Mutating a nanobody against an unannotated Actinomycetes protein

Target sequence: MRGQVARLHAEDTGSELLTTGEAAALLGVSRQQVVDLCDEGQLPHSWAGKHRRLLRQDVETLALGNRRMTRDQTRSMLLAHAIAGRVAVDPEGSRTVARENLQRMLAAAPRGGARVWLQEWERLLDGSLIGLLSALTSPTPRSRELRQNNPFAGVLSEEERTAVLAASRDAGRR

Starting nanobody, numbered sequentially along the chain: QVQLQESGGGLVQAGGSLRLSCAASGSISIAFIMGWYRQAPGKQREFVAISVAGLPFVAGSVKGRFTISRDNAKNTVYLQMNSLEPEDTAVYYCNVVTVIGEYWGQGTQVTVSA

Predicted starting complex, target first:
């Protein structure tokens, strides 16, 4: 298997080979989600030793054509932007809710990496509105990690959250 | 590639109205998040409004005066600006966010004279 796969991807077809981490960044999802797509047969890949490699064109085609990966990514993106919208509508109220949540999150386990992100949220909540909104909406890997630890539970109403989730399902089917 | 075409800006007297539009075209079947930001000379870019899957969010400073809407069939977002004030003078930028990237229009000038 590896010889055949290596032969296919050893040829330079004018398309860049990506790691799962790089593909995750392009798709705006976790590395594990990329691995799951590979294992499920939804994302073509090859092996370089023990590591998966993906053609950029296949990753970009998935982002544009196959909506299963887009559905998960769309849900996360829509939720983050809706939260950012609500924060922009009512910065003081949203910060109050987020600070209360953050105190509970900091008081609870876990320790280590998640705590670093919670401390960063503490700084962001005390900073500019532009900085806060950028943290919620930026496509960078750092911002995605930050958002996975975000303190904005409850900022969206149940009606707003339901509308976002329904729309993410519809976008995935399209 | 997503391409954005903004229109509807211009000069208007205080109290007047303008409607901005931004059409997204290219390799995108749905623009999931579409909205408007603005920047006055010497100031930071500020949020005006976004539509997240049709759910509108409008900045408090323009709530009640500005309305965002979208036409998904045309991948177009609209900003209706009523009761315009000189403080609304700025370049207005269309913003579109997809799973593969964020795109900005070139901006359209809105000038509100006293």
């Amino acid at each position: 298997m590896r010889g055949q796969v290596a032969r296919l991807h050893a040829e330079d077809t004018g398309s860049e080979l990506l790691t799962t981490g790089e593909a995750a960044a392009l798709l705006g999802v976790s590395r594990q989600q990329v691995v799951d797509l590979c294992d499920e047969g939804q994302l073509p890949h090859s092996w370089a030793g023990k590591h998966r490699r993906l053609l950029r064109q296949d990753v970009e085609t998935l982002a544009l054509g196959n909506r299963r990966m887009t559905r998960d990514q769309t849900r996360s993106m829509l939720l983050a932007h809706a939260i950012a919208g609500r924060v922009a509508v009512d910065p003081e109220g949203s910060r109050t809710v987020a600070r209360e949540n953050l105190q509970r999150m900091l008081a609870a386990a876990p320790r280590g990496g998640a705590r670093v992100w919670l401390q960063e949220w503490e700084r962001l909540l005390d900073g500019s509105l532009i900085g806060l909104l950028s943290a919620l909406t930026s496509p960078t890997p750092r911002s995605r990690e930050l958002r996975q630890n975000n303190p904005f539970a409850g900022v969206l109403s149940e009606e707003e959250r339901t509308a976002v989730l329904a729309a993410s399902r519809d976008a995935g089917r399209r | 590639q997503v391409q954005l075409q903004e229109s509807g800006g211009g000069l208007v007297q205080a109290g007047g109205s303008l409607r901005l539009s931004c059409a997204a075209s290219g390799s995108i079947s749905i623009a999931f998040i579409m909205g408007w930001y603005r920047q006055a000379p010497g100031k930071q870019r500020e949020f005006v409004a976004i539509s997240v899957a049709g759910l509108p969010f409008v900045a408090g400073s323009v709530k009640g005066r500005f309305t965002i809407s979208r036409d998904n069939a045309k991948n177009t977002v609209y900003l209706q600006m009523n009761s315009l004030e000189p403080e609304d003078t700025a370049v207005y930028y269309c913003n579109v966010v997809t799973v593969i990237g964020e795109y900005w229009g070139q901006g359209t000038q809105v000038t509100v004279s006293a």

The target is an unannotated protein from an Actinomycetes bacterium, possibly just one domain of it. The starting site centres on a helical stretch from target T74 to V89. Binder F32 and I33 in CDR1 and V97 in CDR3 gather around target M77, while V52, A53 and F57 in CDR2 follow the helix from target L78 to V89. All structures and outcomes here are computed predictions, so real binding may differ.

Should the binder carry A53L/V97A, its predicted affinity falls. Binder A53 rests against target L78, and V97 against target M77 and H81, but the mutant cannot be placed reliably. Leucine may crowd the first spot while alanine underfills the second, though I can't separate the two effects.

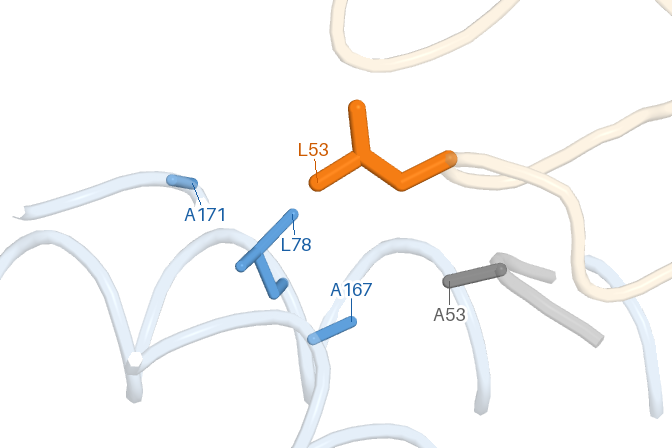
Binder A53L near target L78, A167 and A171, with the old side chain gray, the new one orange and target residues blue. Here and below, any dashes link polar atoms that lie close in one sampled model; the text counts only contacts that most of the models share.

Here's my read on F32D/A53N: probably a large loss in predicted affinity. Binder F32 lies against target T74, M77 and A171, and A53 against target L78. No dependable pose emerges after the change. Burying a charge and an amide on this mostly nonpolar patch would likely mean stripping their water for little return.

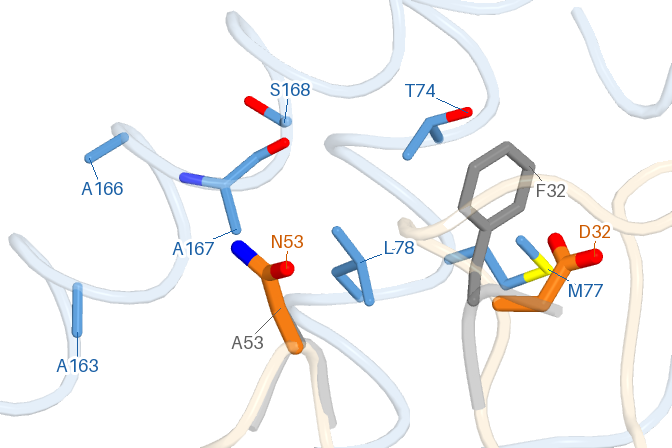
Binder F32D/A53N overlaid on the earlier pose, near target T74, M77, L78 and A167.

Tried F32R/V58I; binding to the target drops, per model. Arginine brings the opposite charge to the patch around target M77, and binder V58 in CDR2 only grazes target V89 to begin with. The mutant's placement is uncertain, but I suspect neither charge suits position 32.

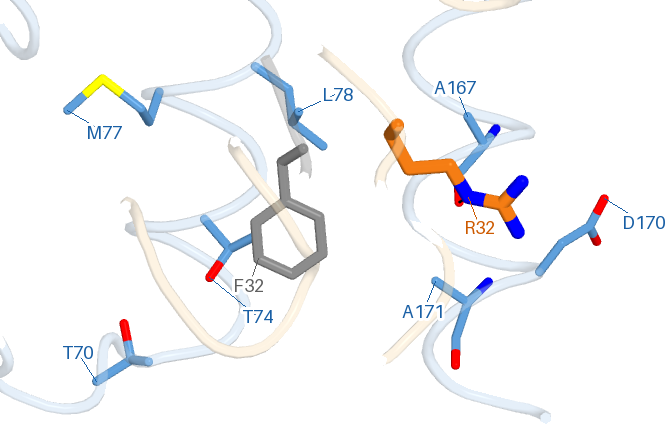
Binder F32R near target T74, M77, L78 and A171.

L55I/I100W in the binder is expected to lower affinity sharply. Binder L55 in CDR2 leans on target E160, while I100 in CDR3 just brushes target L64. Branching nearer the backbone at 55 or a bulky ring at 100 could spoil the fit, but there is no trustworthy new pose to check.

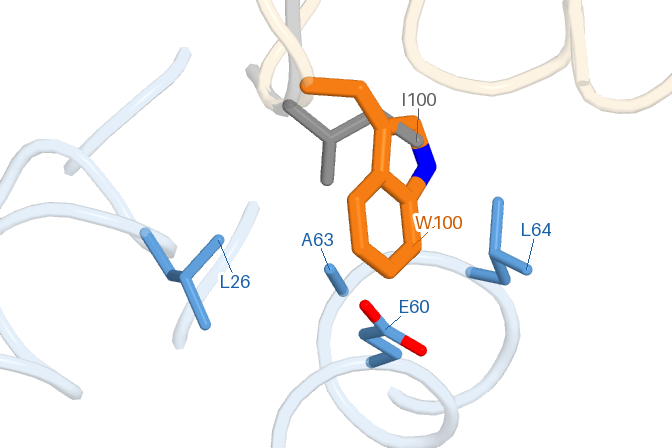
Binder I100W overlaid on the earlier pose, near target L26, E60, A63 and L64.

Should the binder carry I33V/G54S, its predicted affinity rises. Binder I33 touches target M77, L78 and H81, whereas the shorter valine keeps only H81. Position 54 in CDR2 has no lasting contact either way. The pose shifts, bringing binder F32 onto target M69 and framework F47 onto target V89, so the benefit may come from how the whole nanobody settles. Both mutations carry forward as the best design so far.

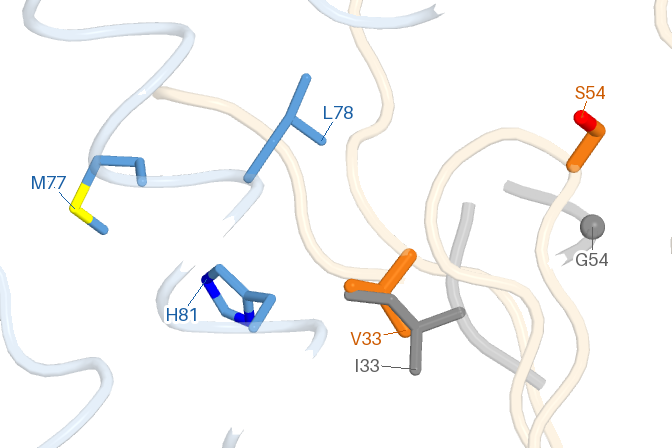
Binder I33V/G54S with target M77, L78 and H81.

My read on G26M/V52P: probably a steep loss in modelled affinity. Binder G26 in CDR1 has no regular partner, but V52 sits against target H81 and A82, and the mutant finds no convincing pose. Proline could distort CDR2, although replacing a flexible glycine could also strain CDR1.

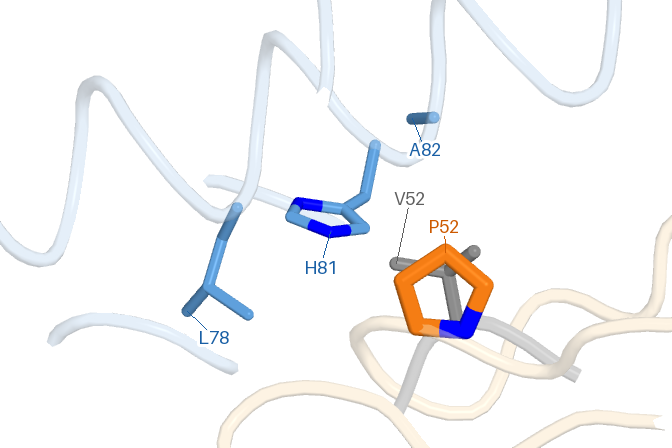
Binder V52P with target L78, H81 and A82.

Tried F32T/V99L; binding rises, per model. Binder F32 covers target M69, M77 and L78, while threonine only skims the latter two. In CDR3, position 99 trades target M69 for T70 and Q73 as the pose shifts, and binder F47 lets go of target V89. The ring at 32 is evidently dispensable, and a small, uncharged residue may leave the loops room to resettle. Both mutations join the best design so far.

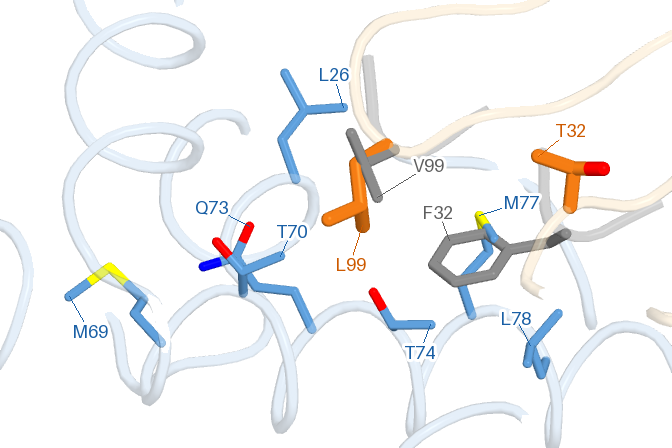
Binder F32T/V99L with target M69, T70, Q73, M77 and L78.

V58W/V97G is expected to lower affinity a great deal. Binder V58 lightly touches target V89, and V97 lightly touches target M77 and H81. Neither replacement holds a contact, the pose shifts, and binder F57 loses target V89. Both mutants that shrink 97 fare badly, as do both that enlarge 58, so either valine may matter more than its light contacts suggest.

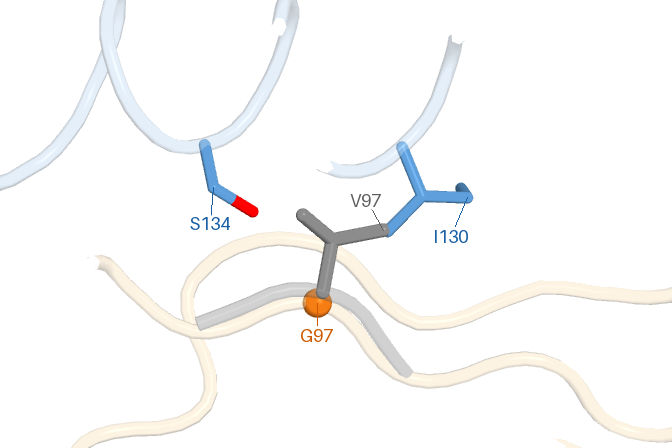
Binder V97G with target I130 and S134, the old binder overlaid on the new pose.

Should the binder carry I30T/L99S, its computed affinity goes up. Position 30 in CDR1 gives up a faint contact with target D170. Binder 99 stops resting on target T70 and Q73 and instead forms a backbone-to-backbone hydrogen bond with target M69, perhaps because a smaller side chain lets the main chains approach. The shifted pose also engages the framework: binder Q39 meets target S46, and binder R45 lies against target L55 and forms a salt bridge with target D58. Both mutations are kept.

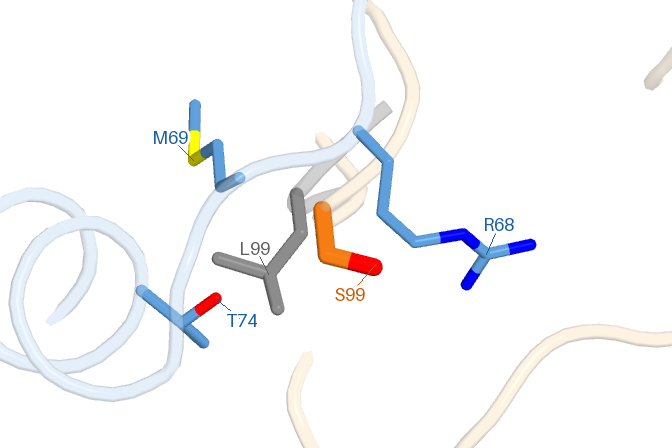
Binder L99S with target R68, M69 and T74, the old binder overlaid on the new pose.

Here's my read on F57Y/Y103A: probably no real difference in predicted affinity. Binder F57 nestles among target A82, G85, R86, V89, L156 and E160. Tyrosine keeps all but L156 and adds a hydrogen bond to E160, while binder L55 picks up target A163. Alanine at 103 in CDR3 drops a marginal contact with target N66. Either ring seems to suit 57, but the best design so far stays unchanged.

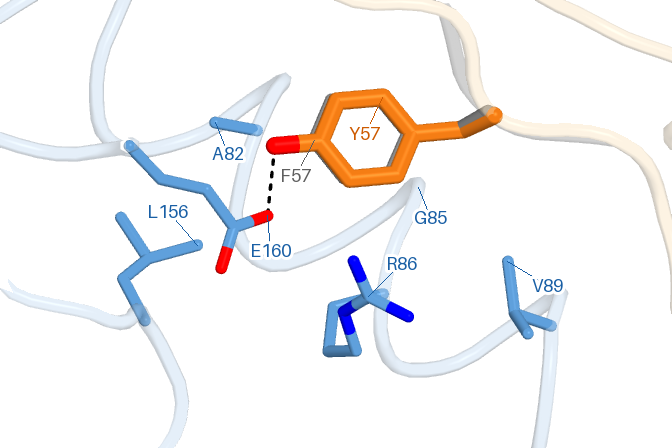
Binder F57Y with target A82, G85, R86, V89, L156 and E160.

Tried F57L/T98Y; binding drops heavily, per model. Leucine keeps target A82, G85 and V89 but misses R86, L156 and E160. Binder T98 in CDR3 skims target M69 and M77, whereas tyrosine lands on target P44 in a shifted pose. Binder V2 and S27 gain contacts with target P44 and H45 respectively, but those made by binder Q39 and R45 go, salt bridge included. That looks like a poor trade, and either mutation could drive it.

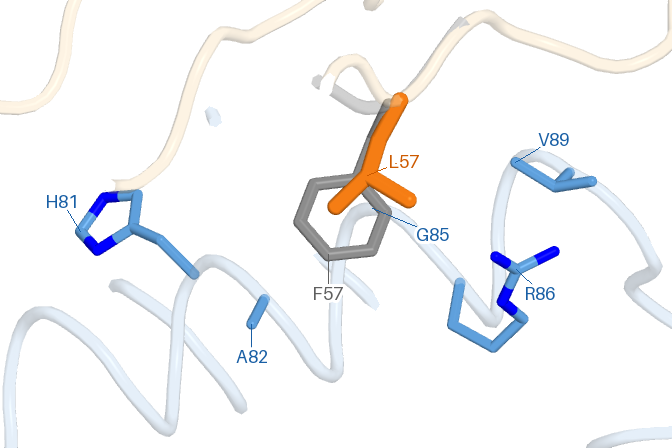
Binder F57L with target A82, G85, R86 and V89, the old binder overlaid on the new pose.

V33Q/L55W in the binder is expected to cut affinity severely. Glutamine still touches target H81, and tryptophan extends binder 55 from target E160 to A163 and V164, but the nanobody now sits in a different pose. The larger side chains may not fit the previous arrangement, and extra local contact need not mean a better interface.

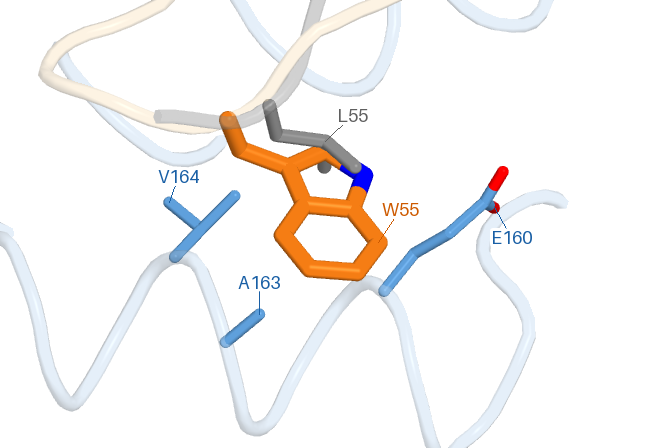
Binder L55W with target E160, A163 and V164.

Should the binder carry V33S/Y103R, its predicted affinity falls a long way. Serine retains target H81, while arginine loses the slight touch on target N66. The pose shifts, and binder T32 gains target L78, but binder Q39 and R45 lose their partners. Together with the glutamine mutant, this suggests that 33 prefers a nonpolar side chain, though neither mutant isolates that position.

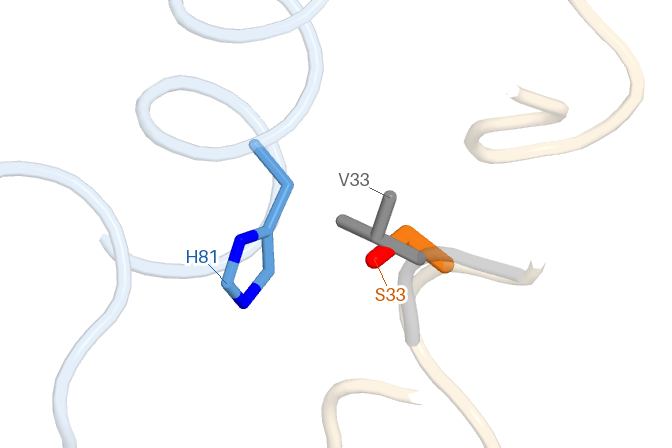
Binder V33S with target H81, the old binder overlaid on the new pose.

My read on A53T/F57L: probably a major loss in computed affinity. Binder A53 by now just grazes target A167, while F57 spans the surface from target A82 to E160. The mutant has no reliable pose. Leucine at 57 again accompanies a large drop, which points to the missing ring, but every larger residue tried at 53 also comes with a loss.

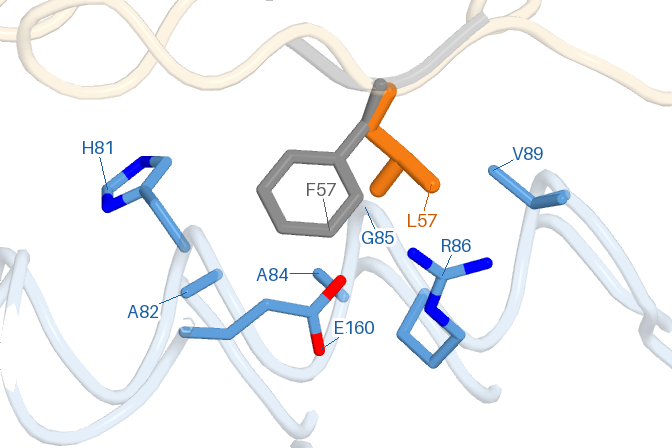
Binder F57L overlaid on the earlier pose, with target A82, G85, R86, V89 and E160.

Tried A31K/I100N; binding holds steady, per model. Binder A31 in CDR1 sits on target A171, while lysine lies against target S168 and hydrogen bonds to its backbone. Binder I100 has a backbone hydrogen bond with target R67 and leans on R68, whereas asparagine only brushes target N66, R67 and R68. Binder W104 also loses target D58. The gains and losses may cancel, and neither mutation is kept.

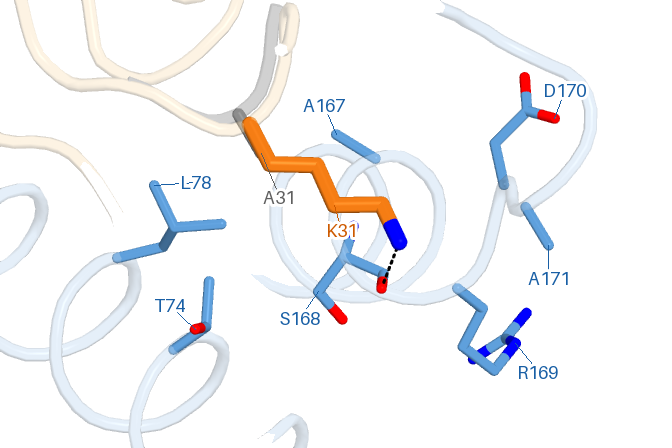
Binder A31K with target A167, S168, D170 and A171.

A31M/T98L is expected to weaken binding greatly. Methionine loses alanine's contact with target A171, and leucine skims target M69 but no longer M77. Further away, binder Q39 and Y93 lose their packing against target S46 and P44, and binder G60 loses its backbone hydrogen bond with target A88. The small local changes don't explain so large a drop, though both bulkier residues tried at 98 coincide with lost framework contacts.

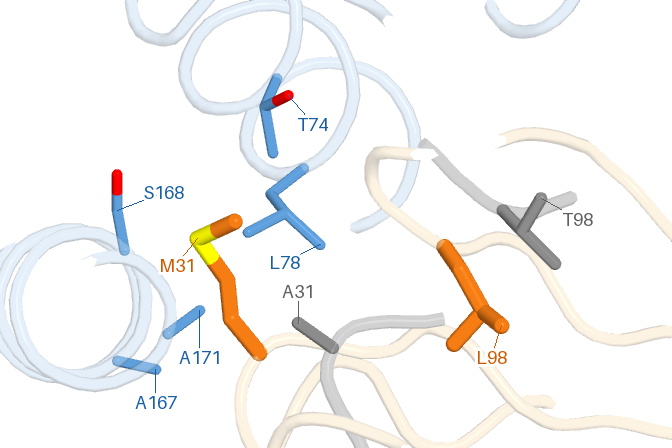
Binder A31M/T98L with target T74, L78, A167, S168 and A171.

The best design overall carries I30T/F32T/I33V/G54S/V99S, with position 99 passing through leucine on the way. It is predicted to bind far better than the starting nanobody, and its interface is modelled with confidence.

Final sequence: QVQLQESGGGLVQAGGSLRLSCAASGSISTATVMGWYRQAPGKQREFVAISVASLPFVAGSVKGRFTISRDNAKNTVYLQMNSLEPEDTAVYYCNVVTSIGEYWGQGTQVTVSA

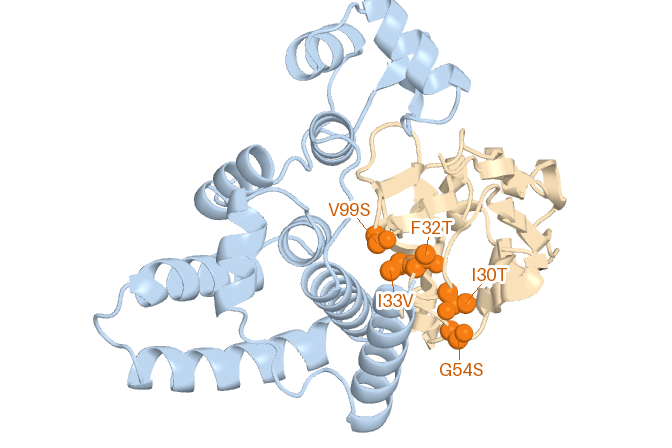
The whole final complex, with the target pale blue, the binder pale orange and side chains that differ from the start as orange spheres.

For this target, the predictions favor nonpolar coverage of the helix from M77 to V89. Binder V33, I50, V52 and V97 supply medium-sized aliphatic side chains around target H81, and framework F47 covers target G85, A88 and L133. Binder 57 does best with an aromatic ring, phenylalanine or tyrosine, over target G85, with binder L55 alongside on target E160.

They also favor small, uncharged residues at binder 30, 32 and 99, bearing in mind that these mutations all arrive in pairs. In the resulting pose, binder S99 and I100 make backbone hydrogen bonds with target M69 and R67. The framework contacts look worth preserving too: binder Q39 on target S46, binder Y93 and W104 on target P44, binder G60 bonded to target A88, and the positive charge of binder R45 opposite target D58.

With the same caution about pairs, the predictions argue against charge at binder 32, polar residues at 33, proline at 52, isoleucine or tryptophan at 55, leucine at 57, tryptophan at 100, a smaller residue at 97, and added bulk at 53, 58 or 98.